Engineer: What surface does the binder cover?

Analyst: A patch of loops and helices on a response regulatory domain-containing protein from a Desulfobacteraceae bacterium, where exposed hydrophobic side chains sit among polar ones. All structures and changes in binding here are predicted, not measured.

Engineer: The target sequence is: MQDRKSGGHTKKILVVDDQRSQLKLMKQMLKKIGYMAVTVDSAEEAEYILRGEESFLMIITDLKMPWLDGLSFCKKAKIIDPNLKIFALSGFLYDFEMNELEDAGFDGIYEKPINKAQLVEMLNVGIEKSKT

The starting binder is: SEEERKRRRAREALRKRKFLQREVDRLMRAPDVPPARLREVYRQMLDHIAALNENGAEKEAEEVIKAAQEYKEKMKEKEEAQKRRAAQ

This is the structural model for those sequences.
């Protein structure tokens, strides 16, 4: 909401992944297509940031993370901001039941590795859902 | 020089991709492989993609993305088949 009031656009994406190499990859890929990544290596830190004043176009989160996993994080994030669009990006999606992912409230579910076309598709889905 | 550094990294990238493919071939031929070993090779592919992208080797990264997506399907099938055999 803040980016609409400030008269500018925000192309900030919150990226949550406990693996540093994946955070670096996503930051570089997003930058090349015009988005700025704010990267965190834990769901706990992501939750802390979301309770603050910074706003995001959407969240991209891993599912398997220590302490607070991506399903639990998604549920918490949707409570903080029900309009926030959250996408799962997982290396081992087949370890999860589809109903678990749907119940958590993910707006889209993708598998690693993601290529440029798939990333653009994910962003477009998030932008389109944000208009509703 | 910048060009020499790029060529060296491209050679290293090709060597790493070929090494990973040999590991995949070895694991697929083995009758019973712990899921952790199958998944370790997959994680190495993901790390390799990130390293290639960080170094500006985007074409090489795209090749490894394709290979990793193909390997993931084989990994899933192999884990499932091994589960079925263990249940008999």
């Amino acid at each position: 909401m803040q980016d609409r009031k400030s008269g500018g656009h925000t192309k900030k994406i919150l990226v949550v992944d406990d693996q540093r190499s994946q955070l670096k990859l996503m930051k570089q890929m997003l930058k090349k297509i015009g988005y700025m990544a704010v990267t965190v290596d834990s769901a706990e830190e992501a939750e802390y940031i979301l309770r603050g004043e910074e706003s995001f176009l959407m969240i991209i989160t891993d599912l398997k993370m220590p302490w607070l996993d991506g399903l639990s994080f998604c549920k918490k994030a949707k409570i903080i901001d029900p309009n926030l669009k959250i996408f799962a990006l997982s290396g081992f999606l087949y370890d999860f039941e589809m109903n678990e992912l749907e119940d958590a409230g993910f707006d889209g579910i993708y598998e690693k590795p993601i290529n440029k076309a798939q990333l653009v598709e994910m962003l477009n889905v998030g932008i389109e859902k944000s208009k509703t | 020089s910048e060009e020499e550094r790029k060529r060296r990294r491209a050679r290293e990238a090709l060597r790493k991709r070929k090494f990973l493919q040999r590991e995949v071939d070895r694991l697929m031929r083995a009758p019973d492989v712990p899921p952790a070993r199958l998944r370790e090779v997959y994680r190495q592919m993901l790390d390799h993609i990130a390293a290639l992208n960080e170094n500006g080797a985007e074409k090489e990264a795209e090749e490894v993305i394709k290979a990793a997506q193909e390997y993931k399907e084989k990994m899933k099938e192999k884990e499932e088949a091994q589960k079925r055999r263990a249940a008999q």

What do R39I and L46R do together?

Analyst: Binder Arg39, in helix 2, packs on target Phe92 and forms a salt bridge with Asp95. Binder Leu46 rests on target Lys112 and Pro113. The pair is predicted to impair binding severely. No reliable pose emerges; losing a salt bridge while putting positive charge beside a lysine may explain it.

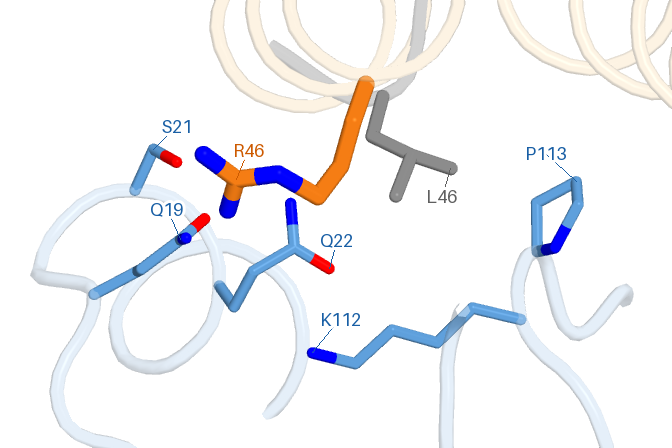
L46R overlaid on the earlier pose near target Gln22, Lys112 and Pro113, with the old side chain gray, the new orange and target residues blue. The close-ups each come from a single predicted structure, whose polar contacts are dashed; only those that persist from model to model count as bonds in the text.

Engineer: And R39D with Q69Y?

Analyst: Besides Arg39, this replaces helix 3's Gln69, which packs on target Pro113 and hydrogen-bonds to its backbone. The predicted loss is large. The pose is uncertain, but aspartate could repel target Asp95, and tyrosine may fit poorly.

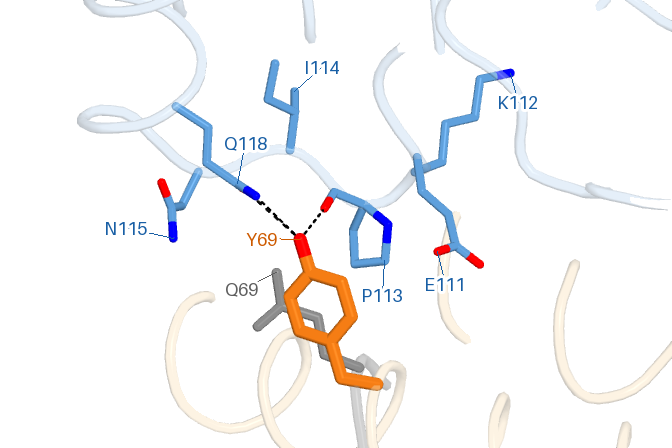
Q69Y near target Pro113, Asn115 and Gln118.

Engineer: What about E58K and I65M?

Analyst: In helix 3, Glu58 forms a salt bridge with target Lys32, and Ile65 lies against target Pro113 and Asn115. This variant scores far below the start. It has no dependable pose, though the charge reversal plausibly turns attraction into repulsion.

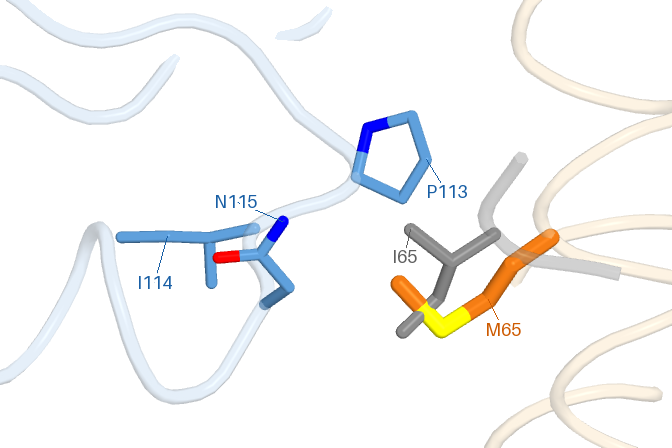
I65M beside target Pro113, Ile114 and Asn115.

Engineer: A50L with E54M?

Analyst: In helix 2, Ala50 touches target Ser21, and Glu54 has a backbone hydrogen bond with target Gln28. These substitutions are expected to hurt badly. The binder cannot be placed with confidence; perhaps leucine overfills the alanine's space.

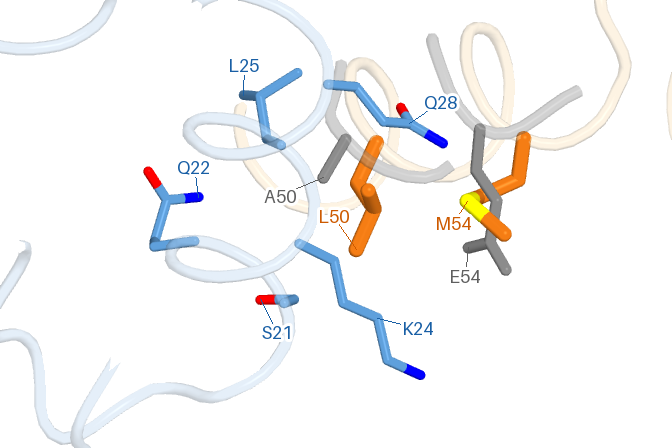
A50L and E54M near target Ser21, Leu25 and Gln28.

Engineer: How about R17L and Y42F?

Analyst: Arg17, in helix 1, makes no lasting target contact. Tyr42 packs on target Gly91, Phe92 and Pro113 and hydrogen-bonds to the Lys112 backbone. The pair is predicted to improve binding and becomes the working design. Phe42 keeps the Phe92 and Pro113 contacts, suggesting the hydroxyl is dispensable. Leu17 stays off the interface, but could still contribute.

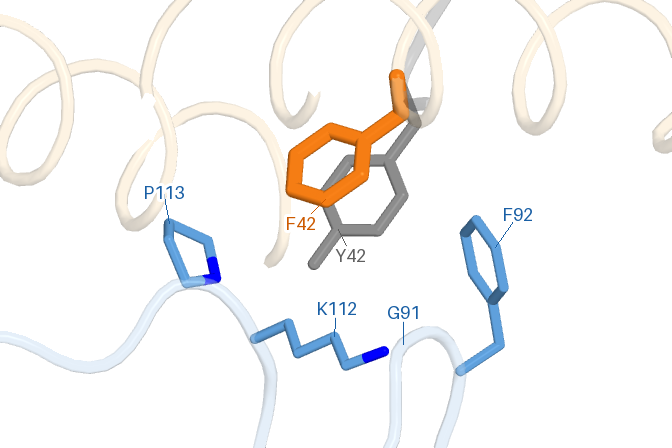
Y42F among target Gly91, Phe92, Lys112 and Pro113.

Engineer: What happens with K72D and E79P?

Analyst: Lys72 touches target Phe92 and hydrogen-bonds to the Gly91 and Lys112 backbones. Glu79 hydrogen-bonds to target Tyr94. The variant falls far below the working design in predicted binding. Asp72 loses those bonds and sits near the like-charged target Glu111, while Pro79 leaves Tyr94 and may distort helix 3.

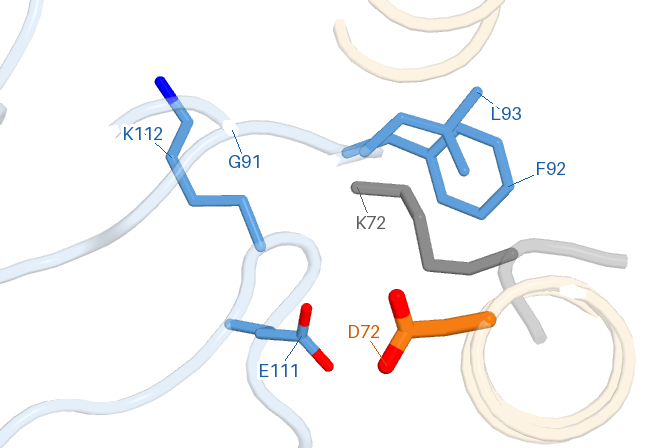
K72D near target Gly91, Phe92, Glu111 and Lys112.

Engineer: D47W and K76L?

Analyst: Asp47 hydrogen-bonds to target Ser21, and Lys76 lies on target Tyr94. This is a predicted loss. Both new side chains touch the same partners, but Trp47 lacks the hydrogen bond, a possible cause.

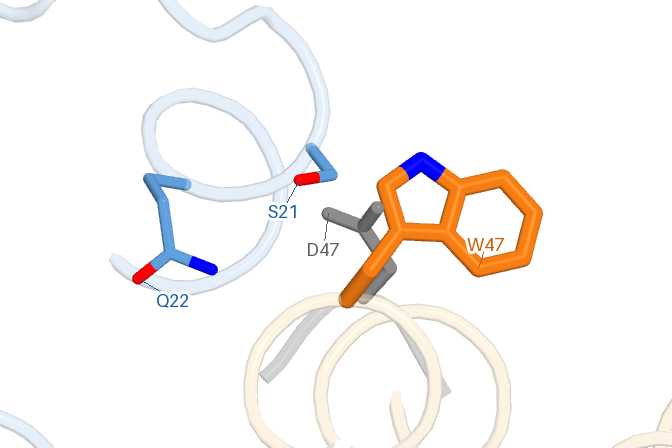
D47W beside target Ser21 and Gln22.

Engineer: What of Q69R, M75I and K76R?

Analyst: Gln69 here hydrogen-bonds to target Gln118 as well as the Pro113 backbone. Met75 grazes target Phe92 and Tyr94, and Lys76 packs on Tyr94. The trio is expected to help and is carried forward. Each replacement keeps its contacts. Binder Phe42 gains target Gly91 and binder Arg43 gains target Gln19, while binder Glu79 loses its bond to Tyr94. The binder may seat better, though no single substitution can be credited.

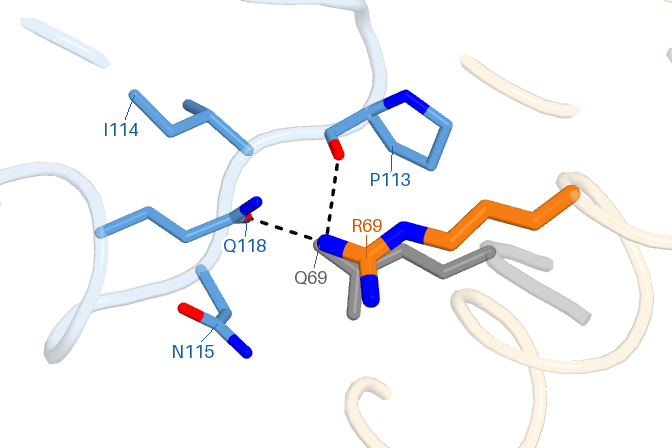
Q69R near target Pro113, Asn115 and Gln118.

Engineer: And R39M with F42V?

Analyst: Arg39 pairs with target Asp95, and Phe42 covers target Gly91, Phe92 and Pro113. The predicted loss is steep. Met39 still touches Phe92 but cannot form the salt bridge, and Val42, probably too short, makes no stable contact.

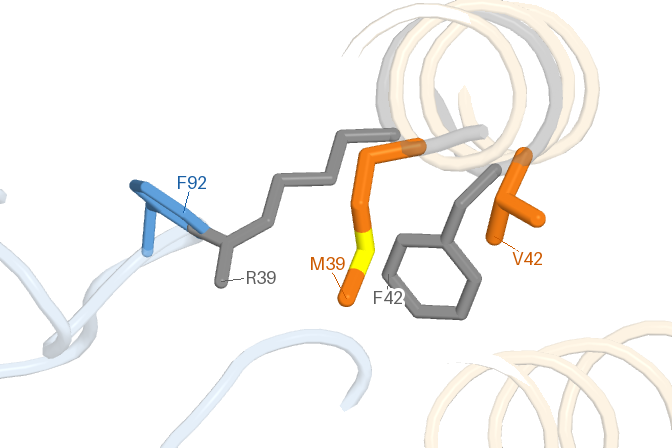
R39M and F42V near target Phe92, with the old binder overlaid on the new pose.

Engineer: E62Y and R69H?

Analyst: Glu62 only brushes target Asn115, while Arg69 bonds to target Gln118 and the Pro113 backbone. The variant scores below the working design. Tyr62 remains peripheral. His69 keeps the backbone bond and touches target Glu111, but loses Gln118, perhaps for lack of reach.

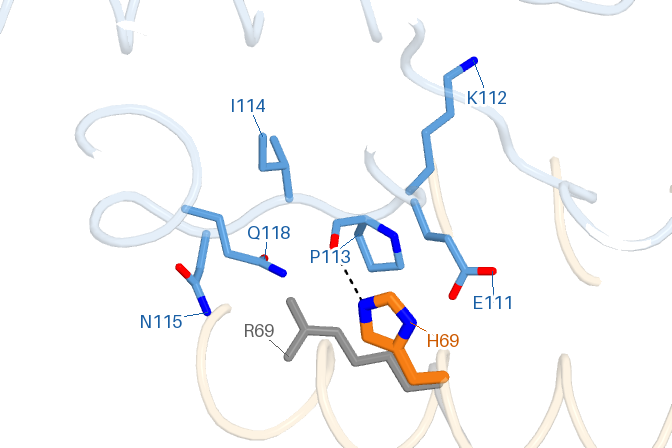
R69H near target Glu111, Pro113 and Gln118.

Engineer: What about N53L, E62K and R69A?

Analyst: Asn53 packs on target Leu25, Glu62 skims target Asn115, and Arg69 has its two hydrogen bonds. Together the changes are predicted to impair binding sharply. Leu53 keeps Leu25, but Lys62 and Ala69 have no persistent contacts. Binder Phe42 and Ile49 also leave target Pro113, suggesting a loosened grip on that loop.

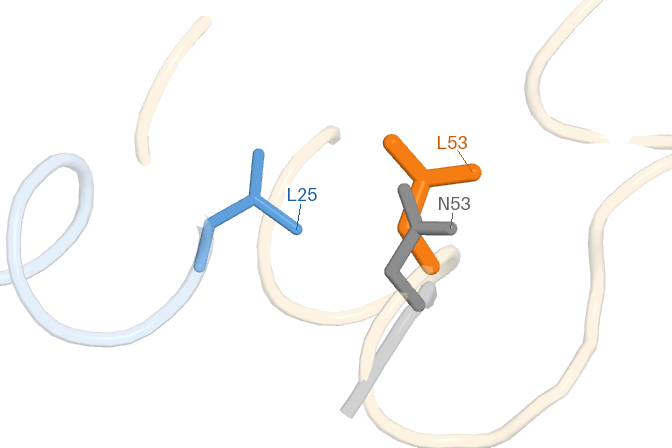
N53L beside target Leu25.

Engineer: F42M with I75L?

Analyst: Phe42 lies across target Gly91, Phe92 and Pro113, while Ile75 just reaches target Phe92 and Tyr94. The pair is expected to hurt greatly. No trustworthy pose results; flexible methionine may be a poor substitute for a flat ring.

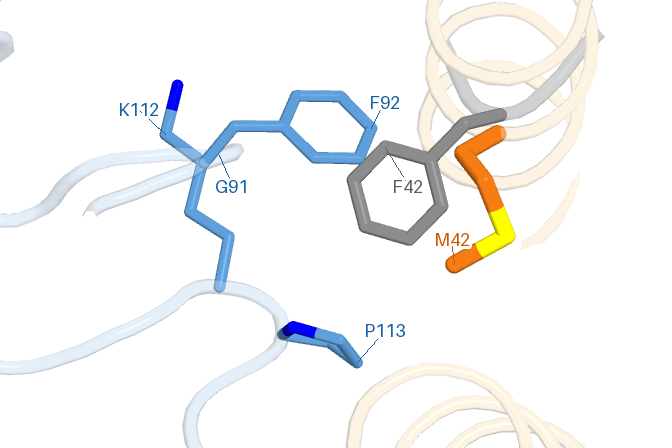
F42M among target Gly91, Phe92, Lys112 and Pro113.

Engineer: And R69H paired with D47F?

Analyst: Asp47 now hydrogen-bonds to target Gln19 and Ser21, and Arg69 to target Pro113 and Gln118. The result is a predicted loss. Phe47 touches Ser21 without either bond, and His69 again misses Gln118. Either could be responsible.

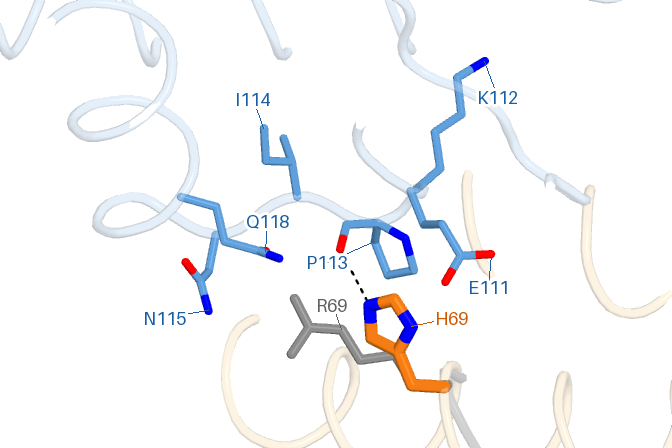
R69H beside target Glu111, Pro113 and Gln118.

Engineer: How do E54S and A68Q fare?

Analyst: Glu54 rests against target Gln28, and Ala68 against target Pro113. This variant scores far below the working design. Ser54 hydrogen-bonds to Gln28, but Gln68 makes only glancing contact. Binder Phe42 loses target Gly91 and Pro113, and binder Glu58 its salt bridge, so glutamine may wedge the surfaces apart.

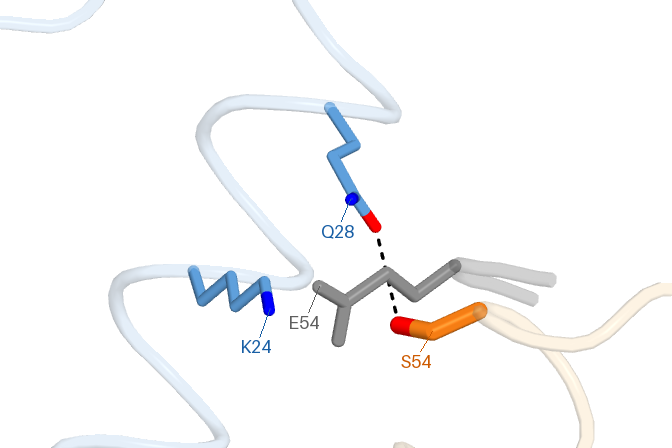
E54S near target Lys24 and Gln28.

Engineer: D47S and K72N?

Analyst: Asp47 bonds to target Gln19 and Ser21. Lys72 adds a salt bridge with target Glu111 to its backbone bonds. The pair is predicted to impair binding heavily. The pose is unresolved, but shorter, neutral side chains probably cannot sustain both networks.

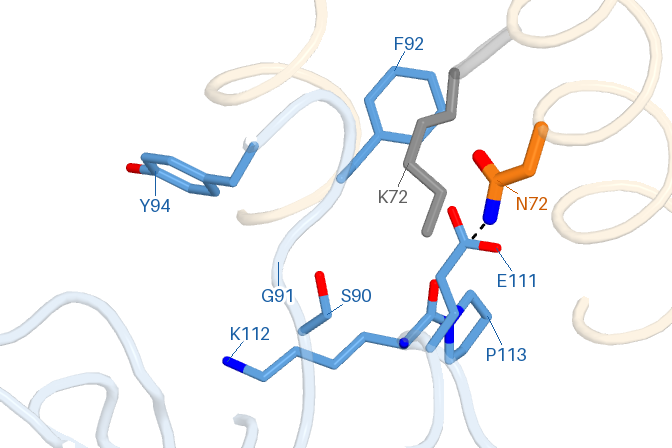
K72N near target Gly91, Glu111 and Lys112.

Engineer: What about I65T and E79Q?

Analyst: Ile65 packs on target Pro113 and Asn115, and Glu79 hardly meets target Tyr94. A large predicted loss follows. Gln79 packs on Tyr94, but Thr65 loses Asn115, and binder Phe42 and Ile49 slip off Pro113. The smaller, polar threonine may weaken that hydrophobic cluster.

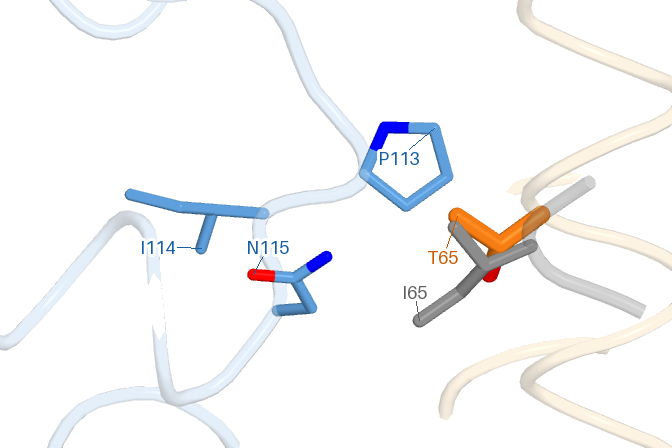
I65T beside target Pro113, Ile114 and Asn115.

Engineer: And A61M with K78Y?

Analyst: Neither Ala61 nor Lys78, both in helix 3, regularly touches the target. The pair is a predicted gain and is kept. Both replacements stay off the interface. Binder Asn53 gains a hydrogen bond to target Gln28, while binder Phe42 loses target Gly91 and Pro113, and binder Lys72 its bond to Gly91. These contacts do not clearly explain the gain.

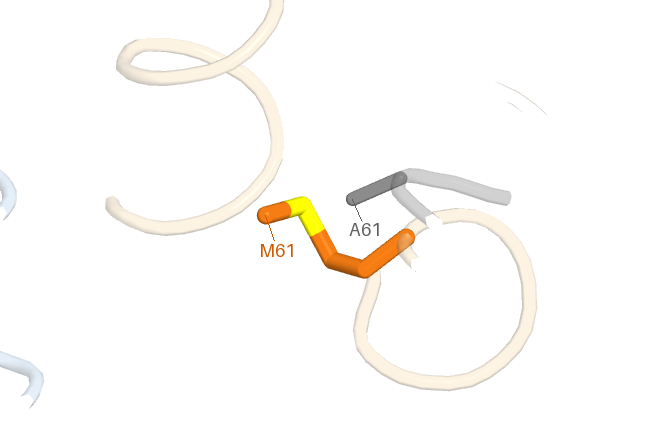
A61M, with no target residue close enough to be drawn.

Engineer: Which design is best overall?

Analyst: That last variant, carrying R17L, Y42F, A61M, Q69R, M75I, K76R and K78Y. It is predicted to bind far better than the start, with a confidently modelled interface.

Its sequence is: SEEERKRRRAREALRKLKFLQREVDRLMRAPDVPPARLREVFRQMLDHIAALNENGAEKEMEEVIKAAREYKEKIREYEEAQKRRAAQ

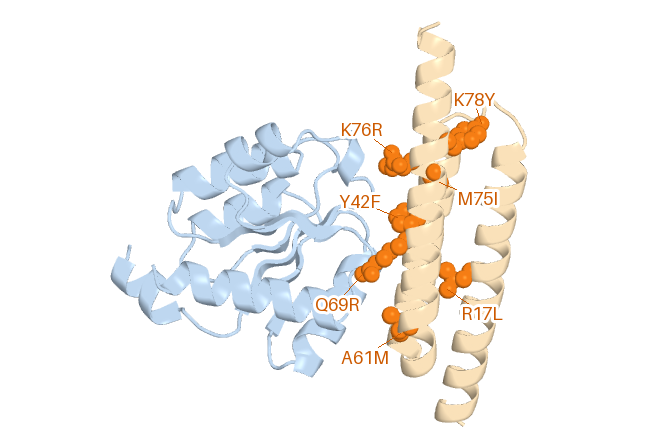
The final complex, with the target pale blue, the binder pale orange and side chains that differ from the start as orange spheres.

Engineer: So what does this target want from a binder?

Analyst: The predictions favor hydrophobic packing around target Pro113, from binder Leu46, Ile49, Ile65 and a small Ala68, with an aromatic ring at binder position 42 against target Phe92. Around that core, they favor complementary charges: binder Arg39, Arg43, Glu58 and Lys72 facing target Asp95, Asp18, Lys32 and Glu111, respectively. Binder Asp47 supplies hydrogen bonds to target Gln19 and Ser21, and a long donor, binder Arg69, spans the target's Pro113 backbone and Gln118.

They disfavor charge reversals at binder positions 39, 58 and 72, losing the ring at 42, aromatics at 47 or 69, and extra bulk at 50 or 68. Because substitutions always come in groups, each of these preferences remains an inference.